Side-chain changes in a nanobody against ribosomal protein bL28

How does a binder hold a helix whose surface mixes charged, polar and hydrocarbon side chains? Covering hydrocarbon is generally favorable, but any charge taken out of water needs a new partner. That is the problem posed by the C-terminal region of large ribosomal subunit protein bL28 from Rickettsia typhi.

Target sequence: MSRKCELTGVSVLYGNNVSHSQRKTRRRFEPNLRSVKFRSDITDEVYRLSVNARCIRSVEKAGGFDEYILKANNDVLSSTARAIKQKIIDIKAVESL

Starting nanobody: EVQLVESGGGVVQPGRSLRLSCAASGFSVSSYSMHWVRQAPGKGLEWIGNINYQDMIRYNPSLKSLVTISRDDSTNTLYLQMNSLRAEDTAIYYCARVSADYDNYENFDVSWGKGTLVTVSS

Predicted complex (target, then binder):
């Protein structure tokens, strides 16, 4: 669990049948997991998440953490990220009540 | 058919506690965000709190010390415990099921109960 991207749930993959001699196909995905602070303007909280660099760029491209997580399919989000997303949705739902 | 039926309301004296129930049918309360909302006479809706499918509970900050939300999955029932009731707690109390469109988070589907009246009076 500790080697998983806390935003997408992507983990290090082991045990492929890829030969070292070819090096064309990675046997193992090595995410560079970094501790990154993401601010949600909706929850008014900062979340410190261990994420890979792709996640950082994806959040920036979406226009921020809230925009990214609201648009993301739950099937690709980690359990940690889904909990945050639901909190954001619950807050937004209160405004529409 | 989705149904939400609140119960436990009535006339209570100030300073007393009261537990409200919301019996649900047609869906599992553990699979949705379930909310308590109240409306005092002549006022708008006031959100009390919610429990979501991740078992996260949130409260209106102004009410947090006075209320407790819980859920019993085996009876498919949502609860609201209220303590130290005062006259300003007189309201119709509603439970609500809230879901969002997975692809459009600005659309919310809300199913409301009929409400249960709580009157706090000497």
């Amino acid at each position: 669990m500790s080697r998983k991207c806390e935003l997408t749930g992507v983990s290090v993959l082991y045990g492929n049948n890829v030969s070292h001699s070819q090096r064309k196909t990675r046997r193992r995905f090595e995410p560079n997991l970094r501790s990154v602070k993401f601010r949600s303007d909706i929850t008014d909280e900062v979340y410190r998440l261990s994420v890979n660099a792709r996640c950082i760029r994806s959040v920036e491209k979406a226009g921020g953490f809230d925009e990214y997580i609201l648009k993301a399919n739950n099937d690709v989000l980690s359990s940690t990220a889904r909990a945050i997303k639901q909190k954001i949705i619950d807050i937004k739902a209160v405004e529409s009540l | 058919e989705v149904q939400l039926v609140e119960s436990g309301g009535g006339v209570v004296q100030p300073g007393r506690s009261l537990r409200l129930s919301c019996a649900a049918s047609g869906f599992s309360v553990s699979s949705y965000s379930m909310h308590w909302v109240r409306q005092a006479p002549g006022k708008g809706l006031e959100w009390i709190g919610n429990i979501n499918y991740q078992d996260m509970i949130r409260y209106n900050p102004s009410l947090k010390s006075l209320v407790t939300i819980s859920r019993d999955d085996s009876t498919n029932t949502l609860y609201l415990q209220m303590n130290s009731l005062r006259a300003e707690d007189t309201a119709i109390y509603y439970c609500a099921r809230v879901s969002a469109d997975y692809d459009n988070y600005e659309n919310f589907d809300v199913s409301w109960g009929k409400g249960t009246l709580v009157t706090v009076s000497s």

All structures and shifts in binding here are computed predictions, unconfirmed by measurement. Numbering is sequential along each chain and follows no antibody scheme.

At the start, the binder's CDR1 and CDR2 loops face the target from A83 to I91, while CDR3 and framework residues reach K92 to L97, and CDR3 also meets L70 and N73. Every change is in the binder, and each variant is made from the current lead, initially the starting design.

1. Would you rate F to L at position 108 as positive, negative or null for affinity? Negative, by prediction. In CDR3, F108 rests against target K92 and A93, whereas the leucine variant cannot be placed reliably. A flat ring may cover this patch better than a smaller, branched side chain.

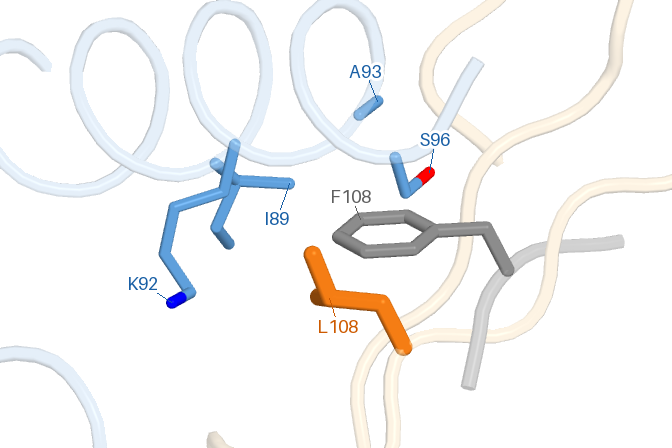
F to L at position 108, with the old side chain gray, the new one orange, and target I89, K92, A93 and S96 blue. Each close-up shows one of several predicted models, with close polar atoms joined by dashes; only those that persist from model to model count as bonds in the text.

2. Where does a variant with S to P at position 33 and Y to F at position 105 land relative to the current lead? Below it, as modelled. Binder S33 hydrogen-bonds to target D90, and binder Y105 lies against target L70 and K92. Both changes remove a hydroxyl, but their effects cannot be separated, and the new contacts are uncertain.

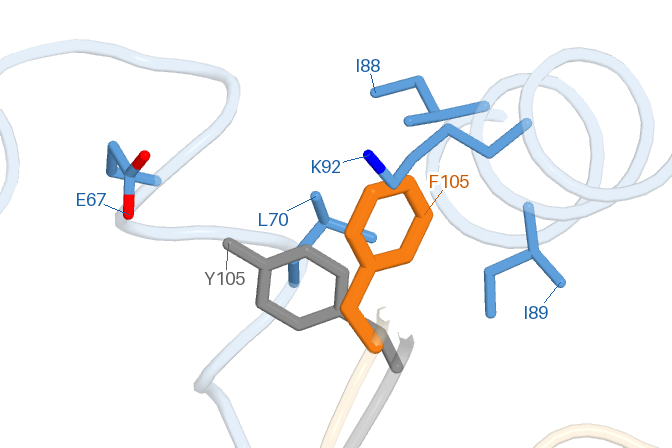
Y to F at position 105, overlaid on the earlier pose near target L70, I89 and K92.

3. True or false: S to R at position 33 with Y to G at position 105 weakens binding? True, it is predicted to weaken, and no dependable arrangement emerges. Arginine could pair with target D90 in principle, but may be too long for serine's place. Glycine also gives up the ring that covers target L70 and K92.

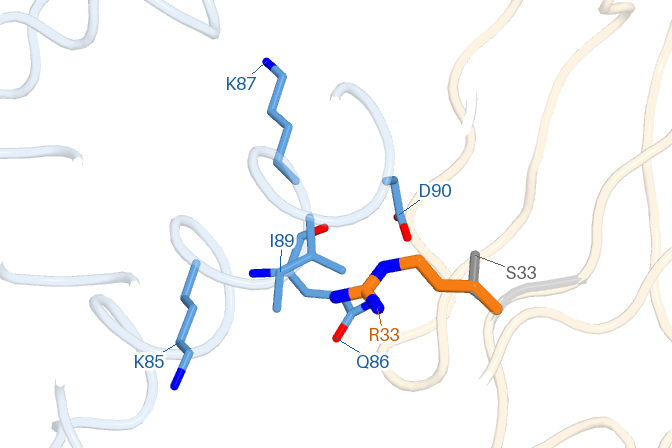
S to R at position 33, overlaid on the earlier pose near target Q86, I89 and D90.

4. If built, would a variant with S to V at position 99 and E to N at position 106 beat the current lead? Most likely yes, by a large predicted margin. Binder position 99 has no persistent target contact before or after. E106 has none either, despite its charge, but N106 hydrogen-bonds to target K92. The shorter amide may suit that lysine, and valine may steady CDR3, though neither is tried alone. Both changes carry forward.

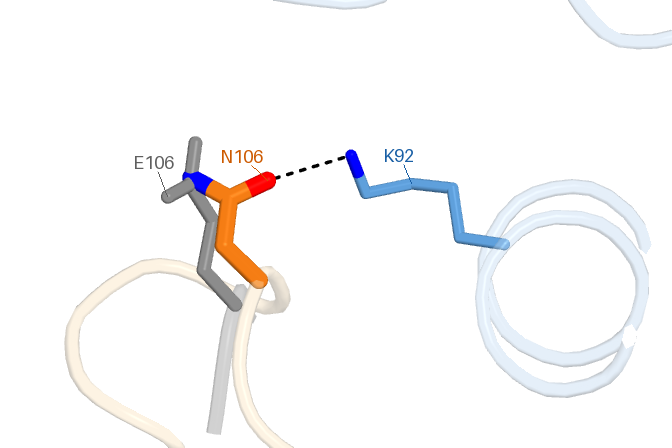
E to N at position 106, beside target K92.

5. How would you describe the impact of F to N at position 108? Strongly negative for predicted binding. Binder F108 now touches target K92, A93 and S96, while the variant has no clear seat on the helix. A small polar amide presumably cannot replace the ring's broad nonpolar face.

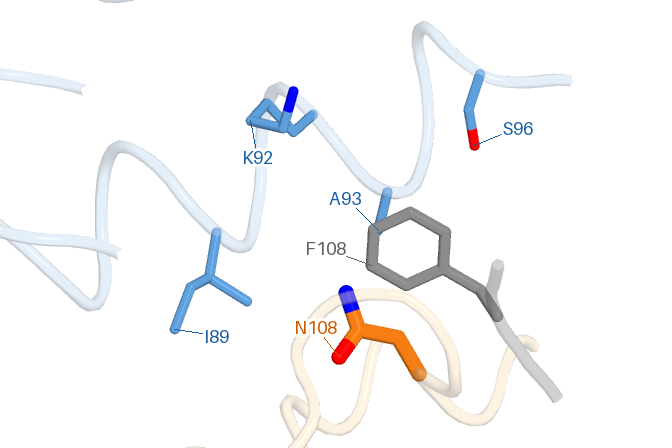
F to N at position 108, with target I89, K92, A93 and S96.

6. Is H to I at position 35 with R to V at position 58 positive, negative or null for affinity? The prediction is strongly negative. Binder H35 grazes target D90 and V94, and binder R58 lies along target K87 and I91. The new geometry is uncertain, but valine may lack the reach, and isoleucine offers a nearby carboxylate no polar partner.

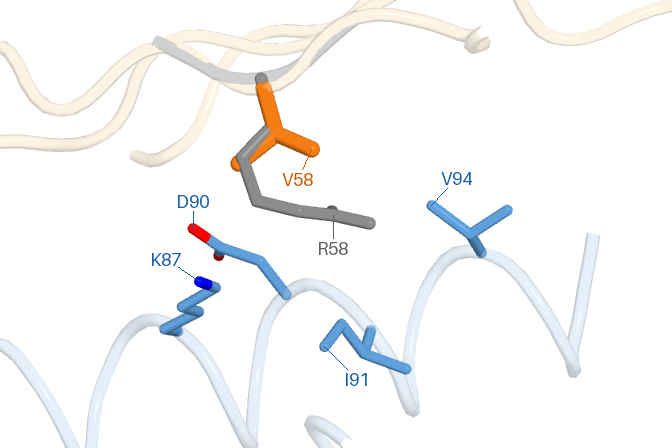
R to V at position 58, overlaid on the earlier pose near target K87, D90, I91 and V94.

7. Where does N to R at position 50 land against the current lead? Far below it, as computed. Binder N50 sits against target D90 and hydrogen-bonds to it, while the arginine variant yields no trustworthy placement. Its bulk may outweigh any attraction between opposite charges.

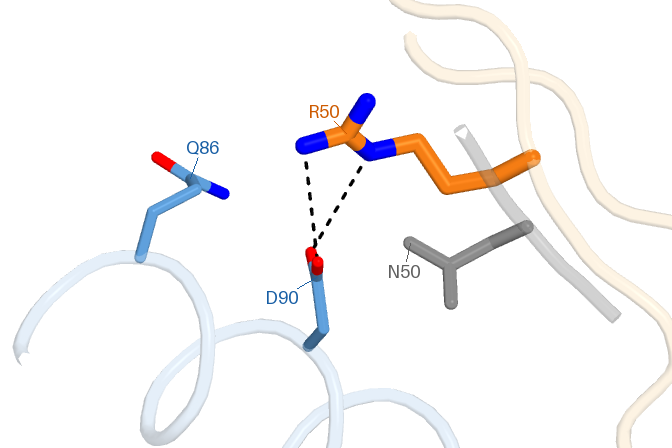
N to R at position 50, with target Q86 and D90.

8. True or false: N to L at position 52 with V to L at position 98 makes a weaker binder? True, predicted binding falls sharply. Binder L52 still meets target Q86 but loses asparagine's hydrogen bond to D90. Binder L98 presses more fully on target A93, and other contacts come and go. The added packing apparently fails to repay what is lost, perhaps chiefly that hydrogen bond.

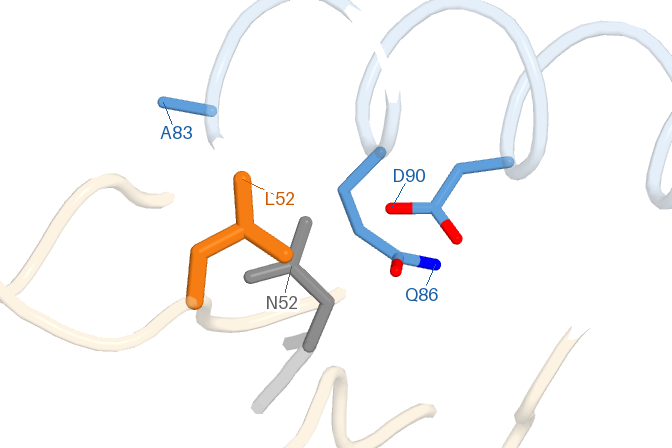
N to L at position 52, with target A83, Q86 and D90.

9. Would a variant with S to L at position 33 and Y to R at position 53 outbind the current lead? Probably not; it is expected to fall far short. Leucine cannot make serine's hydrogen bond to target D90, and arginine replaces a ring resting on target Q86. Either could matter, and the resulting interface is unresolved.

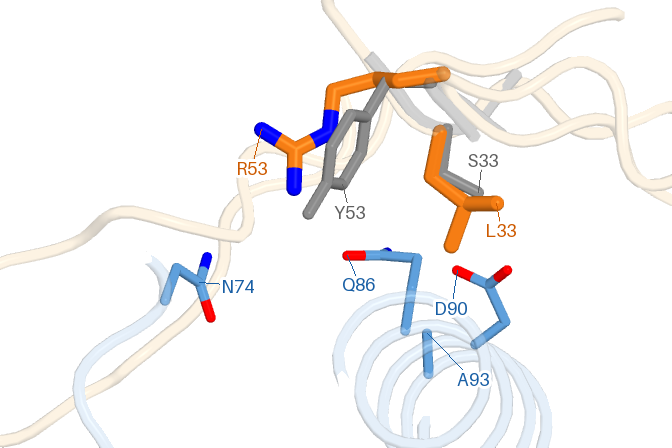
S to L at position 33 and Y to R at position 53, overlaid on the earlier pose near target Q86 and D90.

10. What is the impact of A to I at position 100 with F to Y at position 108? Strongly negative in the modelling, which finds no convincing fit. Binder A100 only brushes target I89, while binder F108 covers target K92, A93 and S96. Isoleucine may crowd the interface, or tyrosine's hydroxyl may be buried without a partner.

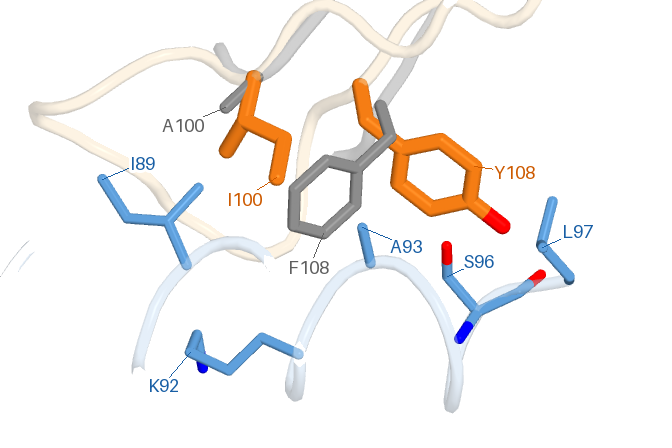
A to I at position 100 and F to Y at position 108, overlaid on the earlier pose near target I89, K92, A93 and S96.

11. How do you rate N to D at position 50 with Y to V at position 53: positive, negative or null? Strongly negative for computed affinity. Binder D50 puts a negative charge beside target D90, where asparagine supplies a hydrogen bond. Binder V53 keeps only a trace of tyrosine's contact with target Q86. Repulsion and lost packing may both contribute.

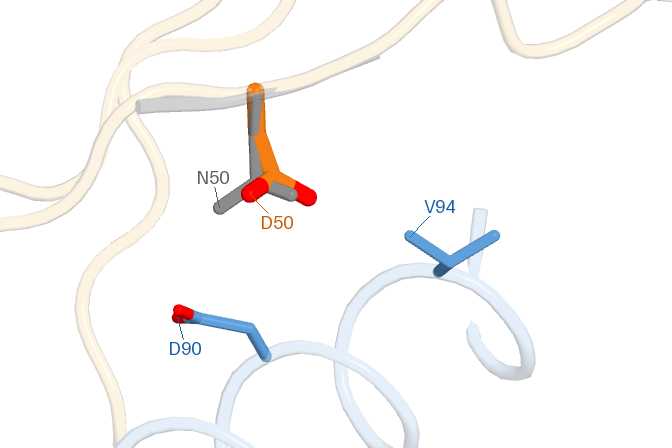
N to D at position 50, with target D90 and V94.

12. Where does M to E at position 56 land relative to the current lead? About on par, by prediction, so methionine stays. Binder M56 touches target A83 and K87, whereas glutamate keeps only A83, despite lysine's opposite charge. The contact with K87 from this position seems dispensable.

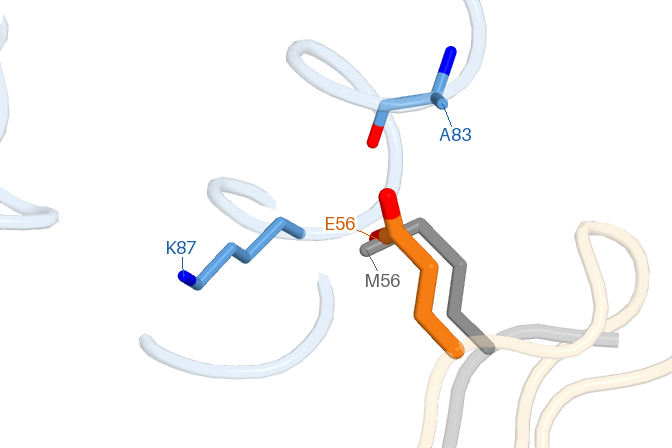
M to E at position 56, with target A83 and K87.

13. True or false: Y to R at position 53 with F to I at position 108 weakens binding? True, and the predicted loss is large. The binder gives up aromatic rings against target Q86 and the patch around A93, and its placement becomes uncertain. Lost flat surface is a plausible cause, though neither change can be singled out.

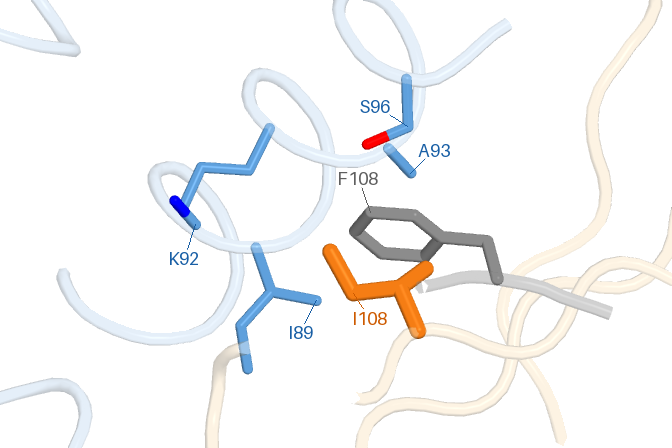
F to I at position 108, with target I89, K92, A93 and S96.

14. If built, would a variant with R to I at position 58 and V to F at position 98 beat the current lead? Probably not; it is predicted to fall short. Binder I58 keeps target K87 but loses I91. Binder F98 reaches target A93 and L97, where valine only skims A93. The lost contact may outweigh the gain, or the ring may strain its surroundings.

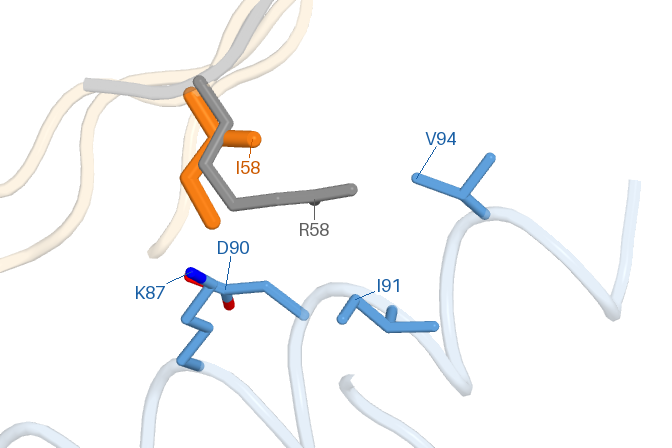
R to I at position 58, with target K87, D90, I91 and V94.

15. How would you describe the impact of Q to L at position 54? Positive for predicted binding, and this variant becomes the current lead. In CDR2, Q54 meets target R82 and A83, while L54 meets R82 and Q86. Both of those polar target residues have hydrocarbon stems, which leucine may cover at less cost in shed water.

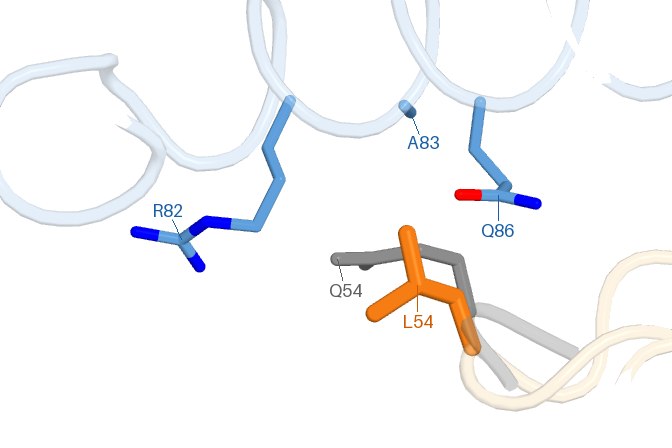
Q to L at position 54, with target R82, A83 and Q86.

16. Is S to Y at position 33 positive, negative or null for affinity? Strongly negative, as predicted. Serine hydrogen-bonds to target D90, but the variant has no well-defined binding geometry. Tyrosine keeps a hydroxyl yet holds it much farther out, suggesting that size and placement matter here.

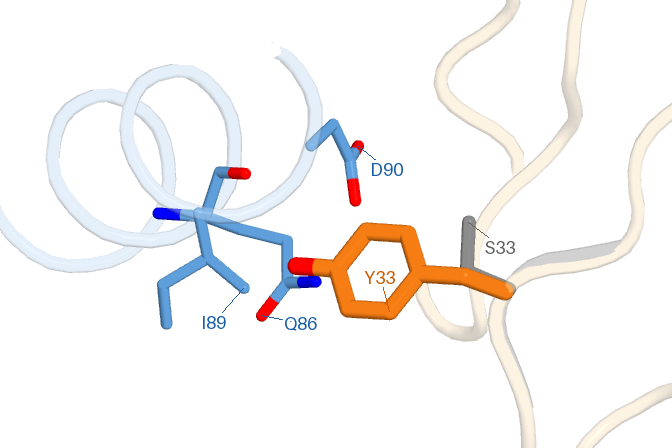
S to Y at position 33, overlaid on the earlier pose near target Q86, I89 and D90.

17. Where does V to E at position 98 with V to M at position 110 land against the current lead? Far below it in predicted binding. Binder V98 lightly touches target A93 and L97, and binder V110 rests on L97. The new contacts cannot be assigned, but a charge may be costly beside this nonpolar patch, and methionine may fit poorly.

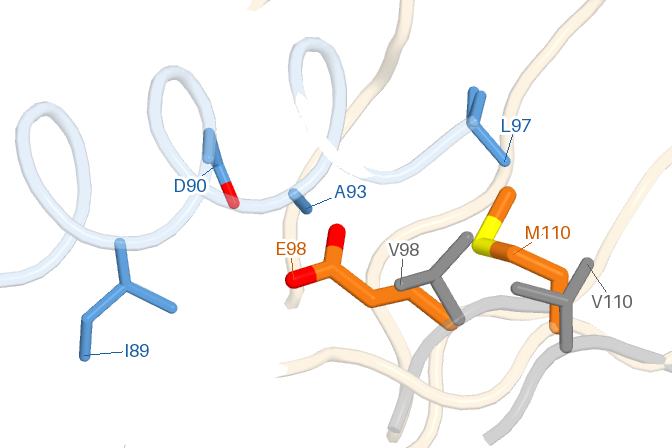
V to E at position 98 and V to M at position 110, overlaid on the earlier pose near target A93 and L97.

The best design overall carries S to V at position 99, E to N at position 106 and Q to L at position 54. It is predicted to bind far better than the start, with moderate confidence in its modelled interface.

Final sequence: EVQLVESGGGVVQPGRSLRLSCAASGFSVSSYSMHWVRQAPGKGLEWIGNINYLDMIRYNPSLKSLVTISRDDSTNTLYLQMNSLRAEDTAIYYCARVVADYDNYNNFDVSWGKGTLVTVSS

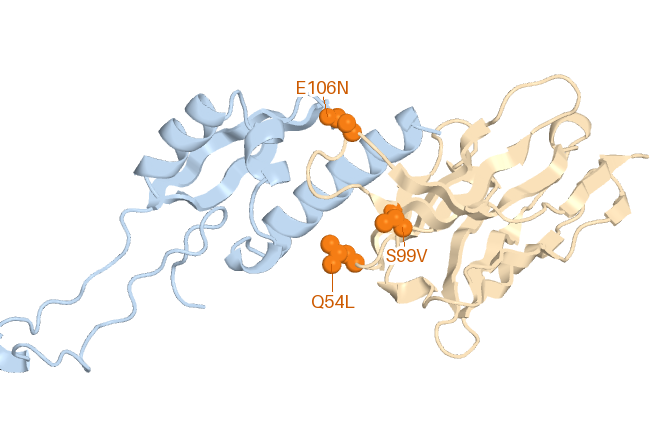
The final complex, with the target pale blue, the binder pale orange and side chains that differ from the start as orange spheres.

What does this target want from a binder? Around target D90, the predictions favor compact, neutral hydrogen-bond donors: binder S33, N50 and N52. They favor phenylalanine at binder position 108 over target K92, A93 and S96, and leucine at 54 against target R82 and Q86. Binder N106, hydrogen-bonded to target K92, is favored together with binder V99.

Binder Y53, R58, Y105 and V110 supply further packing and seem worth keeping, although each is changed only alongside another residue. Framework W47 and W112 cover target V94 and L97 and are never varied, while binder position 56 tolerates glutamate. The predictions argue against bulky side chains at 33 and 50 and against losing the ring at 108. More tentatively, they disfavor negative charge beside target D90 or the nonpolar patch at A93 and L97.